Antibody variants against a winged helix-turn-helix protein

The target is a winged helix-turn-helix domain-containing protein from Eubacteriales.

Target sequence: MDSDNGKRLTPSEQALWDTLCDNRGKAVPRGQLLAVVGYPAGINTRTLDVHIQHLRRKMGQEARIETVFRIGYRLAV

Starting antibody Fv, with its heavy chain (HC) and light chain (LC) each numbered sequentially: VH: EVQLVESGGGLVQPGGSLRLSCAASGFQFDDSHMNWVRQAPGKGLEWVGQIITRDPSYTTHYAESVKGRFTISRDDSKNSLYLQMNSLKTEDTAVYYCARQQGQFIPMDYWGQGTTVTVSS VL: DIVMTQTPLSLSVTPGQPASISCKSSQSLVDSYGRTYLNWVLQKPGQSPQRLIYEVSNRDSGVPDRFSGSGSGTDFTLKISRVEAEDVGVYYCMQDSRTVTFGQGTKLEIK

Predicted complex (target, then binder):
């Protein structure tokens, strides 16, 4: 799945997007999202927030990736 | 260049109200959670509260010392953060900073210059 | 609210010597996913606060490697291996697990 603005998703961004789409309407916990992108245990959570930020920018206004505070992220229905 | 500019501070009597503003530029405001932090004269830092981004209800959280008296809001179309302060007390006298938070799992990374609120009779 | 207790509250250090600041929280700062919500903030004289270290030990961009953070659970330490004149200011530990609370601050001075 490509971004709205013609920008290509990185492999990590694509995996996050696919996971959010598969779970649309439901919060996906931080740990599950980190596992999806293949980060080793104990990696800094700043990396997930950055990936989500980049994904939001590439997917544009219609990709409503909501913050579920201190839990994870959710793609709105 | 990231900028956060607070305004609206001033002198007010106990029981009064003030509305602070924070104008943001140099980053994507609607991607940032926003916080208010204050510092009384000669004292340490005290978190006032926060407002979450990318949340349909714009969830807010407050320090117990201000709960029920202060209200945080934001206008993403104007890149602006607000703090409505009601029922002000002398202990609310402080420099008030707005601070951005670029992710839910990372702490605040940038503070503005602050605006001074003085509550005295 | 989680209480953050710093010691010492004031530190006077000869340039080139180490400094150590302790921070203790009233309850564990670790969530069920292993993130520890302990951070360090520096406020230099006359300036706004700035992030120094996040999640116990991660230095922010531009922070010299003479700054290091460590600890777990409720006990945390910030160390400066060799204090320089530019390090003067007030150091705060800060937790952000749900609400945010700061320690009282440690004022670092050069003697």
């Amino acid at each position: 799945m490509d971004s709205d603005n013609g920008k290509r998703l990185t492999p990590s961004e694509q995996a996050l997007w696919d996971t959010l789409c598969d779970n649309r309407g439901k919060a996906v916990p931080r740990g599950q999202l980190l596992a999806v992108v293949g980060y080793p245990a104990g990696i800094n959570t700043r990396t997930l927030d950055v990936h989500i930020q980049h994904l939001r920018r590439k997917m544009g206004q219609e990709a409503r990736i909501e913050t579920v505070f201190r839990i994870g992220y959710r793609l709105a229905v | 260049e990231v900028q956060l500019v607070e305004s609206g501070g001033g002198l007010v009597q106990p029981g009064g109200s003030l509305r602070l503003s924070c104008a943001a530029s140099g980053f994507q405001f609607d991607d940032s959670h926003m916080n208010w932090v204050r510092q009384a004269p000669g004292k340490g830092l005290e978190w006032v509260g926060q407002i979450i981004t990318r949340d349909p209800s714009y969830t807010t959280h407050y320090a117990e010392s201000v709960k029920g008296r202060f209200t945080i809001s934001r206008d993403d179309s104007k890149n602006s953060l607000y703090l409505q302060m009601n029922s002000l007390k002398t202990e609310d006298t402080a420099v008030y900073y707005c601070a951005r938070q670029q992710g839910q799992f990372i702490p605040m990374d940038y503070w503005g210059q602050g605006t001074t609120v003085t509550v005295s009779s | 609210d989680i209480v953050m207790t710093q010691t010492p509250l004031s530190l006077s250090v000869t340039p080139g010597q180490p400094a150590s600041i302790s921070c203790k929280s009233s309850q564990s700062l670790v969530d069920s996913y292993g993130r520890t919500y302990l951070n360090w903030v520096l406020q230099k004289p006359g300036q706004s606060p700035q992030r120094l270290i996040y999640e116990v030990s991660n230095r922010d961009s531009g922070v010299p490697d003479r700054f290091s953070g460590s600890g777990s659970g409720t006990d945390f330490t910030l160390k400066i291996s060799r204090v320089e004149a530019e390090d003067v200011g007030v150091y705060y530990c800060m937790q952000d697990s749900r609400t945010v609370t700061f320690g009282q601050g440690t004022k670092l001075e050069i003697k």

All structures and outcomes here come from computation, and none has been measured.

The first variant carries HC F105W in CDR-H3, where Phe105 rests against target Arg30, Thr45, Asp49 and Arg70. After this edit, the binder is predicted to hold the target far more tightly than the starting design does. Trp105 trades Thr45 for Ile71 and keeps the other partners, while LC Asp31 and Tyr33 pick up target Arg30. The larger ring probably fills this site more completely. This variant becomes the baseline.

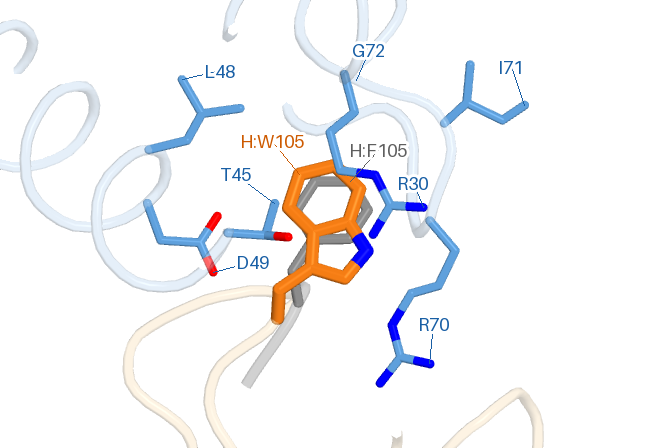
HC F105W with target Arg30, Thr45, Asp49, Arg70 and Ile71, showing the old side chain in gray, the new one in orange and target residues in blue. Throughout, dashed lines are the polar contacts of just the one model drawn; the description keeps to bonds found in a majority of the models.

HC G103H adds a side chain to a CDR-H3 glycine that only grazes target Asp49. The edit decreases the binder's predicted affinity. His103 lies against target Arg46 and hydrogen bonds to Asp49, but HC Trp105 loses its backbone bond to Asp49 and HC Gln104 leaves target Tyr73. Making room for histidine may unsettle the rest of the loop.

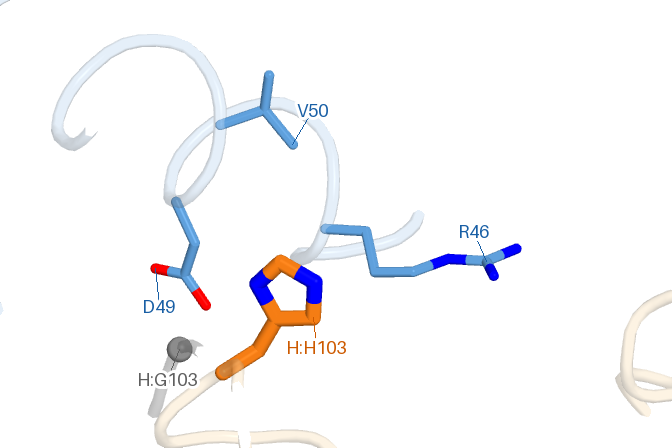
HC G103H with target Arg46, Asp49 and Val50.

LC S97T alters a CDR-L3 serine whose backbone hydrogen bonds to target Arg70. With threonine introduced, the computed verdict for binding is essentially no change. The same bond forms, presumably because it depends little on the side chain. The baseline keeps serine.

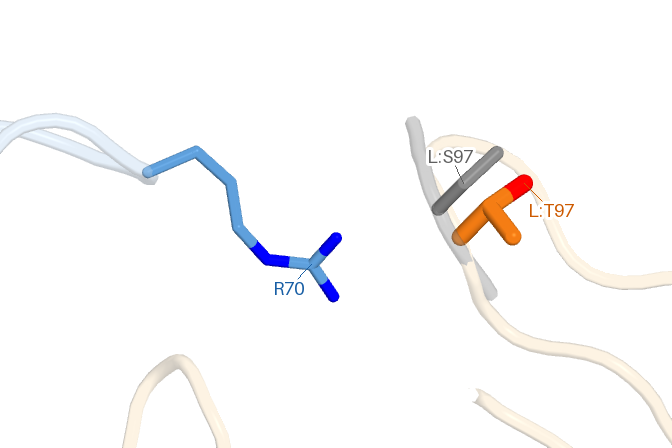
LC S97T with target Arg70.

HC W105S replaces the ring that contacts target Arg30, Asp49, Arg70 and Ile71. Modelled engagement of the target wanes sharply relative to the baseline. No reliable bound arrangement emerges, so the new contacts are unknown. Serine is probably too small to cover the surface that tryptophan occupies.

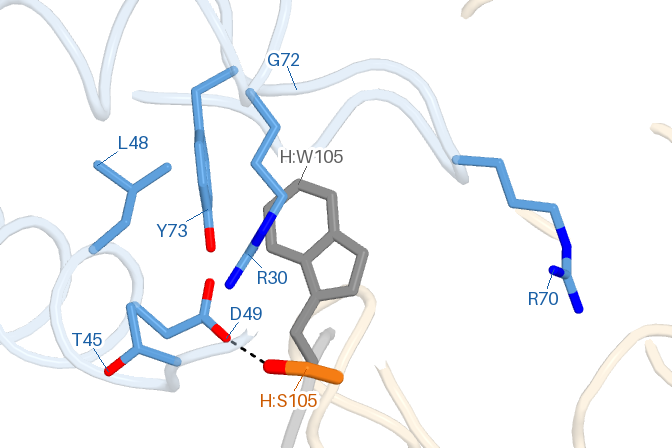
HC W105S with target Arg30, Leu48, Asp49 and Arg70.

HC W105E puts an acid in place of the same tryptophan, between target Arg30 and Asp49. Relative to the baseline, this variant is expected to bind far worse. Glu105 forms a salt bridge with Arg30 but sits near the negative Asp49, and LC Asp31 and Tyr33 let go of Arg30. The new charge pair apparently cannot repay the repulsion and the lost ring packing.

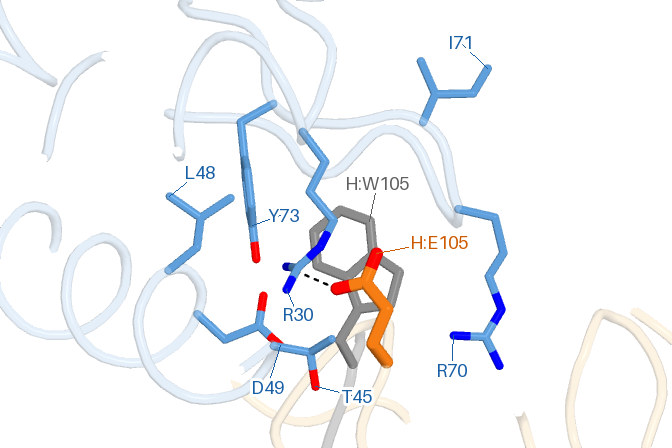
HC W105E with target Arg30, Asp49, Arg70 and Ile71.

HC Q104D edits a CDR-H3 glutamine that lies against target Thr67, Phe69 and Tyr73 and hydrogen bonds to the backbone of Arg70 and Gly72. After the edit, the predicted hold on the target is much looser than the baseline's. Asp104 keeps Phe69 and Arg70 but loses the others, and the backbone bonds from HC positions 104 and 105 to target Asp49 disappear. Aspartate is shorter and lacks the amide's hydrogen bond donor, which likely prevents it from spanning this site.

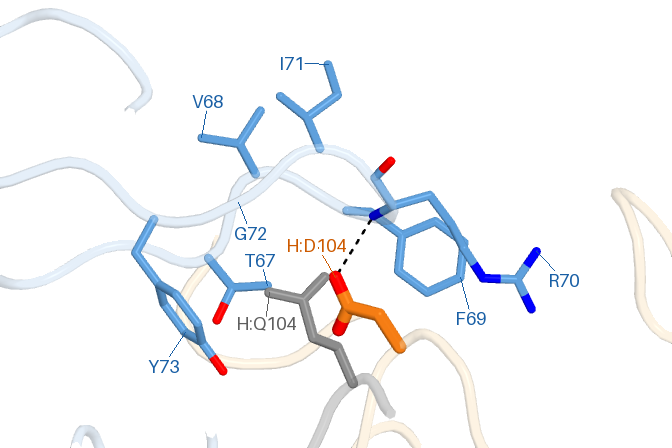
HC Q104D with target Thr67, Phe69, Arg70, Gly72 and Tyr73.

HC R54E reverses the charge of a CDR-H2 arginine that touches the similarly charged target Arg56 and pairs backbone to backbone with Thr67. The edit greatly decreases predicted affinity. Glu54 touches Thr67 without the backbone bond and forms no salt bridge with Arg56, while CDR-H3 contacts also shift. Holding the loop in place may matter more here than relieving an apparent charge conflict.

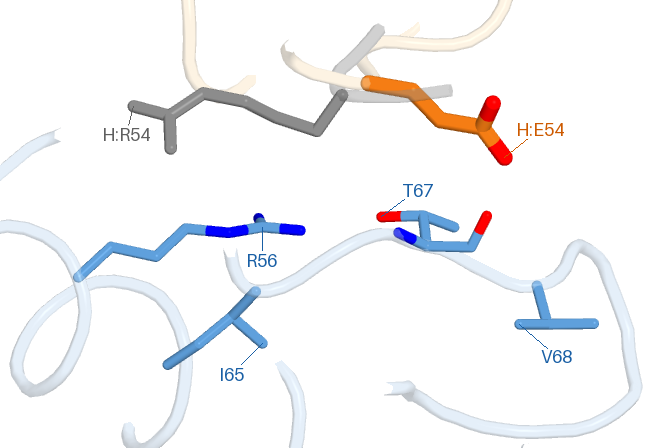
HC R54E with target Arg56, Ile65, Thr67 and Val68.

LC D96W replaces a CDR-L3 aspartate whose backbone hydrogen bonds to target Arg70. If tryptophan is introduced, the forecast is impaired binding. The bond survives and HC Thr53 gains one to target Thr67, so the contact changes do not explain the result. Losing a negative charge near Arg70 may contribute, since the aspartate forms a salt bridge with it in the starting design.

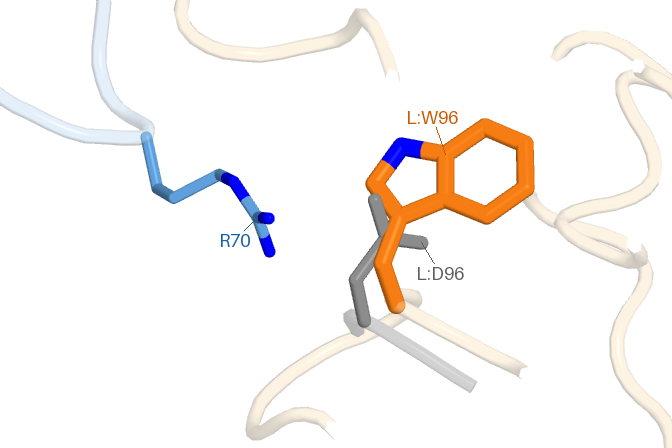
LC D96W with target Arg70.

HC W105D substitutes a short acid for the ring lying against target Arg30, Asp49, Arg70 and Ile71. Predicted engagement falls far below the baseline's. The variant cannot be placed on the target with confidence. Lost aromatic surface is the likely cause, perhaps compounded by repulsion from Asp49.

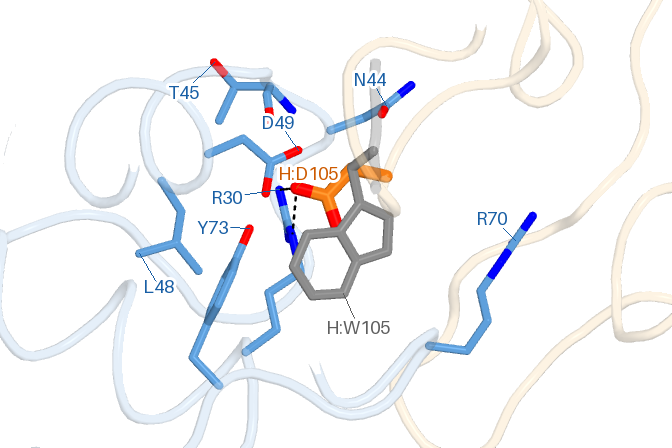
HC W105D with target Arg30, Thr45, Asp49 and Arg70.

HC W105Q offers those same tryptophan partners a neutral amide. Compared with the baseline, it is expected to bind far worse, and its bound geometry is uncertain. Because glutamine is uncharged, the shared problem of the polar replacements seems to be the missing ring rather than charge alone.

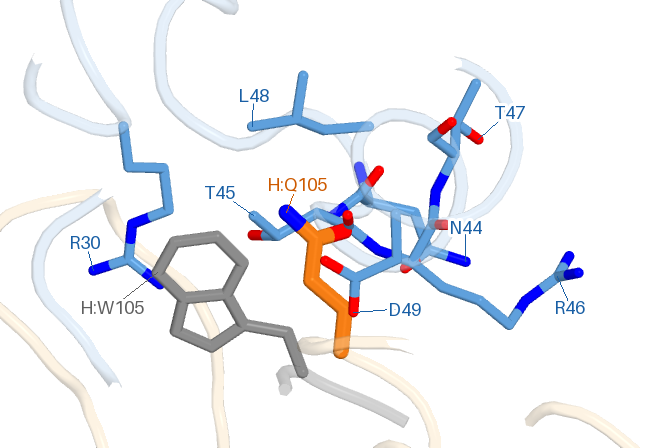
HC W105Q laid onto the earlier design's pose, with target Arg30, Thr45, Leu48 and Asp49.

HC Q104P replaces the glutamine that touches target Thr67, Phe69 and Tyr73 and hydrogen bonds to Asp49, Arg70 and Gly72. After this edit, the modelled binder holds on far more loosely than the baseline. There is no dependable structure to inspect. Proline removes both the side-chain amide and the backbone NH and restricts the loop, any of which could break the glutamine's network.

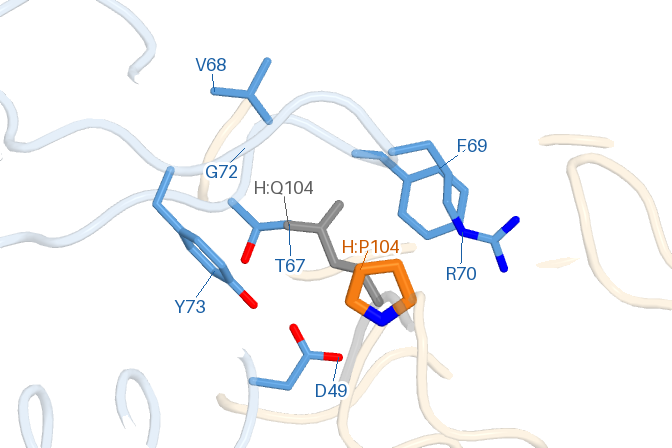
HC Q104P laid onto the earlier design's pose, with target Asp49, Thr67, Phe69, Arg70 and Gly72.

HC I106E changes a CDR-H3 isoleucine that leans on target Asp49. The edit increases computed affinity. Glu106 lies against target Arg46 instead, and HC Asp31 and Gln102 gain contacts with target Gln53, although HC Gln104 leaves Tyr73 and HC Trp105 loses its backbone bond to Asp49. An acid plausibly suits the positive Arg46 better than a hydrophobic group suits Asp49. The baseline is now HC F105W/I106E.

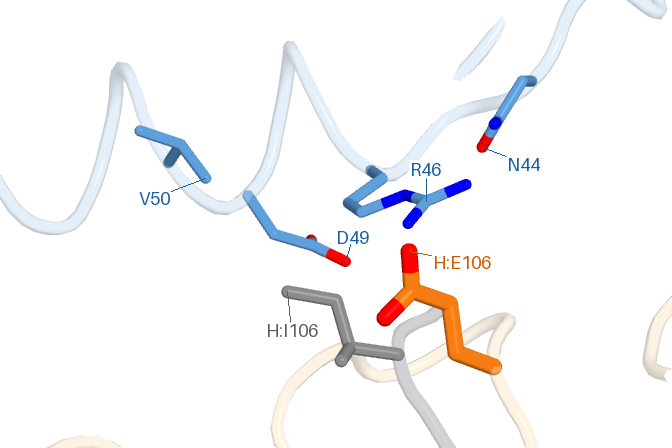
HC I106E with target Asn44, Arg46, Asp49 and Val50.

LC Y33L replaces a CDR-L1 tyrosine resting on target Arg30 and Gly31. With leucine in place, the predicted verdict is about the same binding. Leu33 retains only Arg30, suggesting that the ring and the Gly31 contact add little. The edit is not carried forward.

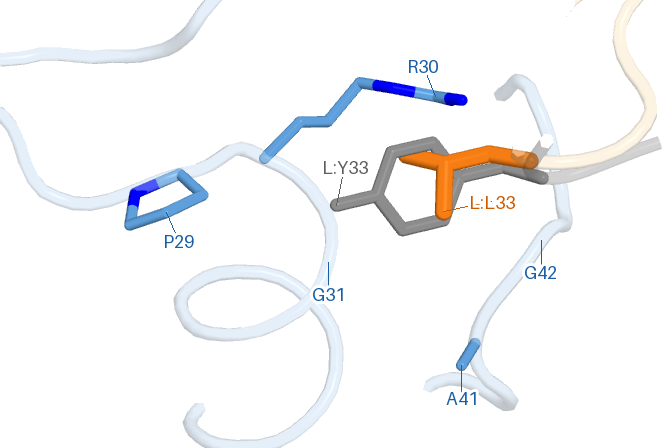
LC Y33L with target Pro29, Arg30 and Gly31.

HC I52L moves the branch point of a CDR-H2 side chain that touches target Thr67 and Phe69. Modelled engagement intensifies. Leu52 keeps only Phe69, and HC His33 loses both target residues. However, HC Arg54 escapes the charge of target Arg56 and bonds to the backbone of target Gln61, while HC Asp55 meets target Glu66. The benefit may therefore come from the way the surrounding loop settles. The edit joins the baseline.

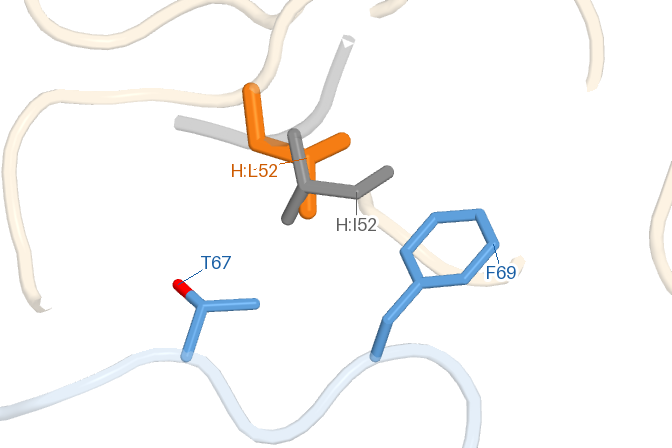
HC I52L with target Thr67 and Phe69.

LC Y54S shrinks a framework tyrosine that just brushes target Asn44. Relative to the baseline, it is expected to bind about equally well. Ser54 makes no lasting target contact, which fits a position contributing little in this pose. Tyrosine stays.

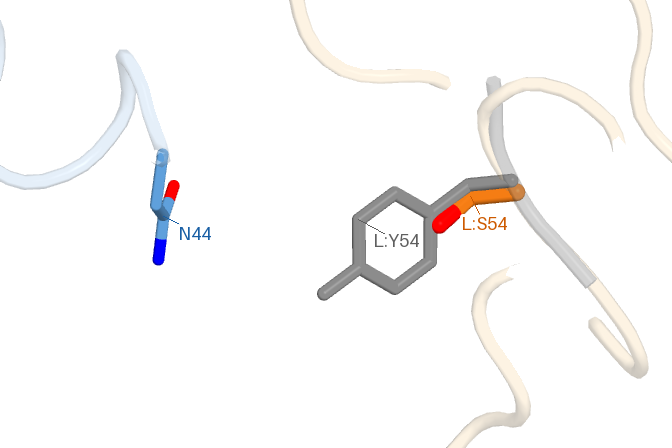
LC Y54S with target Asn44.

HC W105F restores phenylalanine where tryptophan now contacts target Arg30, Leu48, Asp49, Arg70, Gly72 and Tyr73. After the edit, the binder is predicted to hold on more loosely than the baseline. Phe105 keeps Arg30, Arg70 and Gly72 and adds Ile71, but misses Leu48, Asp49 and Tyr73. The smaller ring appears to fill only part of the site, and tryptophan is retained.

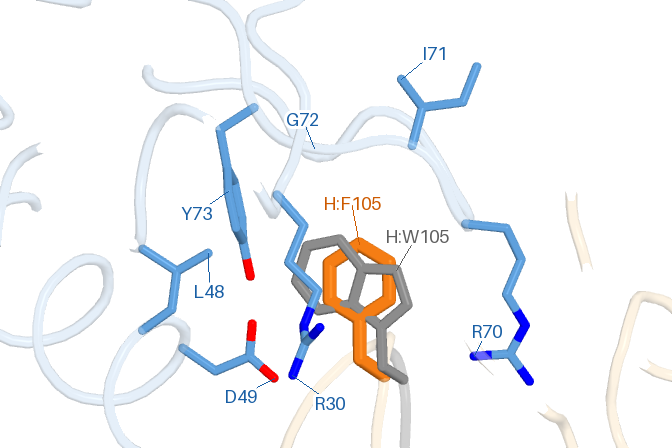
HC W105F with target Arg30, Leu48, Asp49, Arg70 and Tyr73.

HC D31S edits a CDR-H1 aspartate that forms a salt bridge with target Arg57 and meets Gln53 through packing and a backbone hydrogen bond. The edit lowers predicted affinity. Ser31 still touches Gln53, but the bridge and the bond are gone, and HC Gln102 leaves target Arg46. The negative charge probably helps secure this loop against the target helix. Aspartate stays.

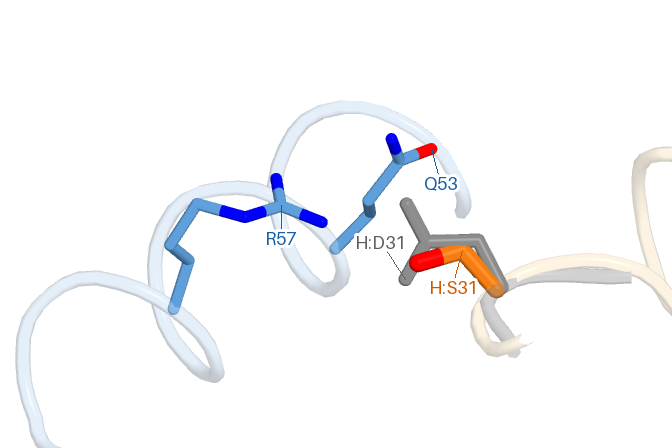
HC D31S with target Gln53 and Arg57.

The best design overall is HC I52L/F105W/I106E. It is predicted to bind far better than the starting design, and its interface is modelled with confidence.

Final sequence: VH: EVQLVESGGGLVQPGGSLRLSCAASGFQFDDSHMNWVRQAPGKGLEWVGQILTRDPSYTTHYAESVKGRFTISRDDSKNSLYLQMNSLKTEDTAVYYCARQQGQWEPMDYWGQGTTVTVSS VL: DIVMTQTPLSLSVTPGQPASISCKSSQSLVDSYGRTYLNWVLQKPGQSPQRLIYEVSNRDSGVPDRFSGSGSGTDFTLKISRVEAEDVGVYYCMQDSRTVTFGQGTKLEIK

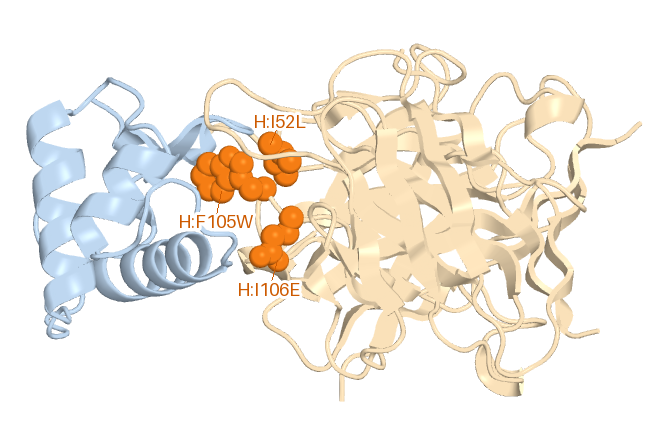
The whole final complex, with the target in pale blue, the binder in pale orange and the side chains of HC I52L/F105W/I106E as orange spheres.

The predictions favor a binder centered on CDR-H3. HC position 105 needs a large aromatic side chain, with tryptophan the best of those tried, to cover the site around target Arg30, Leu48, Asp49, Arg70 and Tyr73. HC position 104 favors glutamine, whose amide reaches the backbone of target Arg70 and Gly72. Beside it, HC Gly103 is preferred to histidine.

Around this core, the predictions favor acids facing particular target arginines: HC Glu106 with Arg46, HC Asp31 with Arg57 and LC Asp96 with Arg70, all salt bridges in the final model. In CDR-H2, they favor HC Leu52 against target Phe69 and arginine at HC position 54, which reaches target Gln61. LC positions 33, 54 and 97 tolerate the replacements tried.

The edits to avoid, by these predictions, are small or polar residues at HC 105, aspartate or proline at HC 104, and removal of the paired acids. A nearby target arginine is not enough reason to add an acid, since glutamate at HC 54 or 105 sharply weakens predicted binding.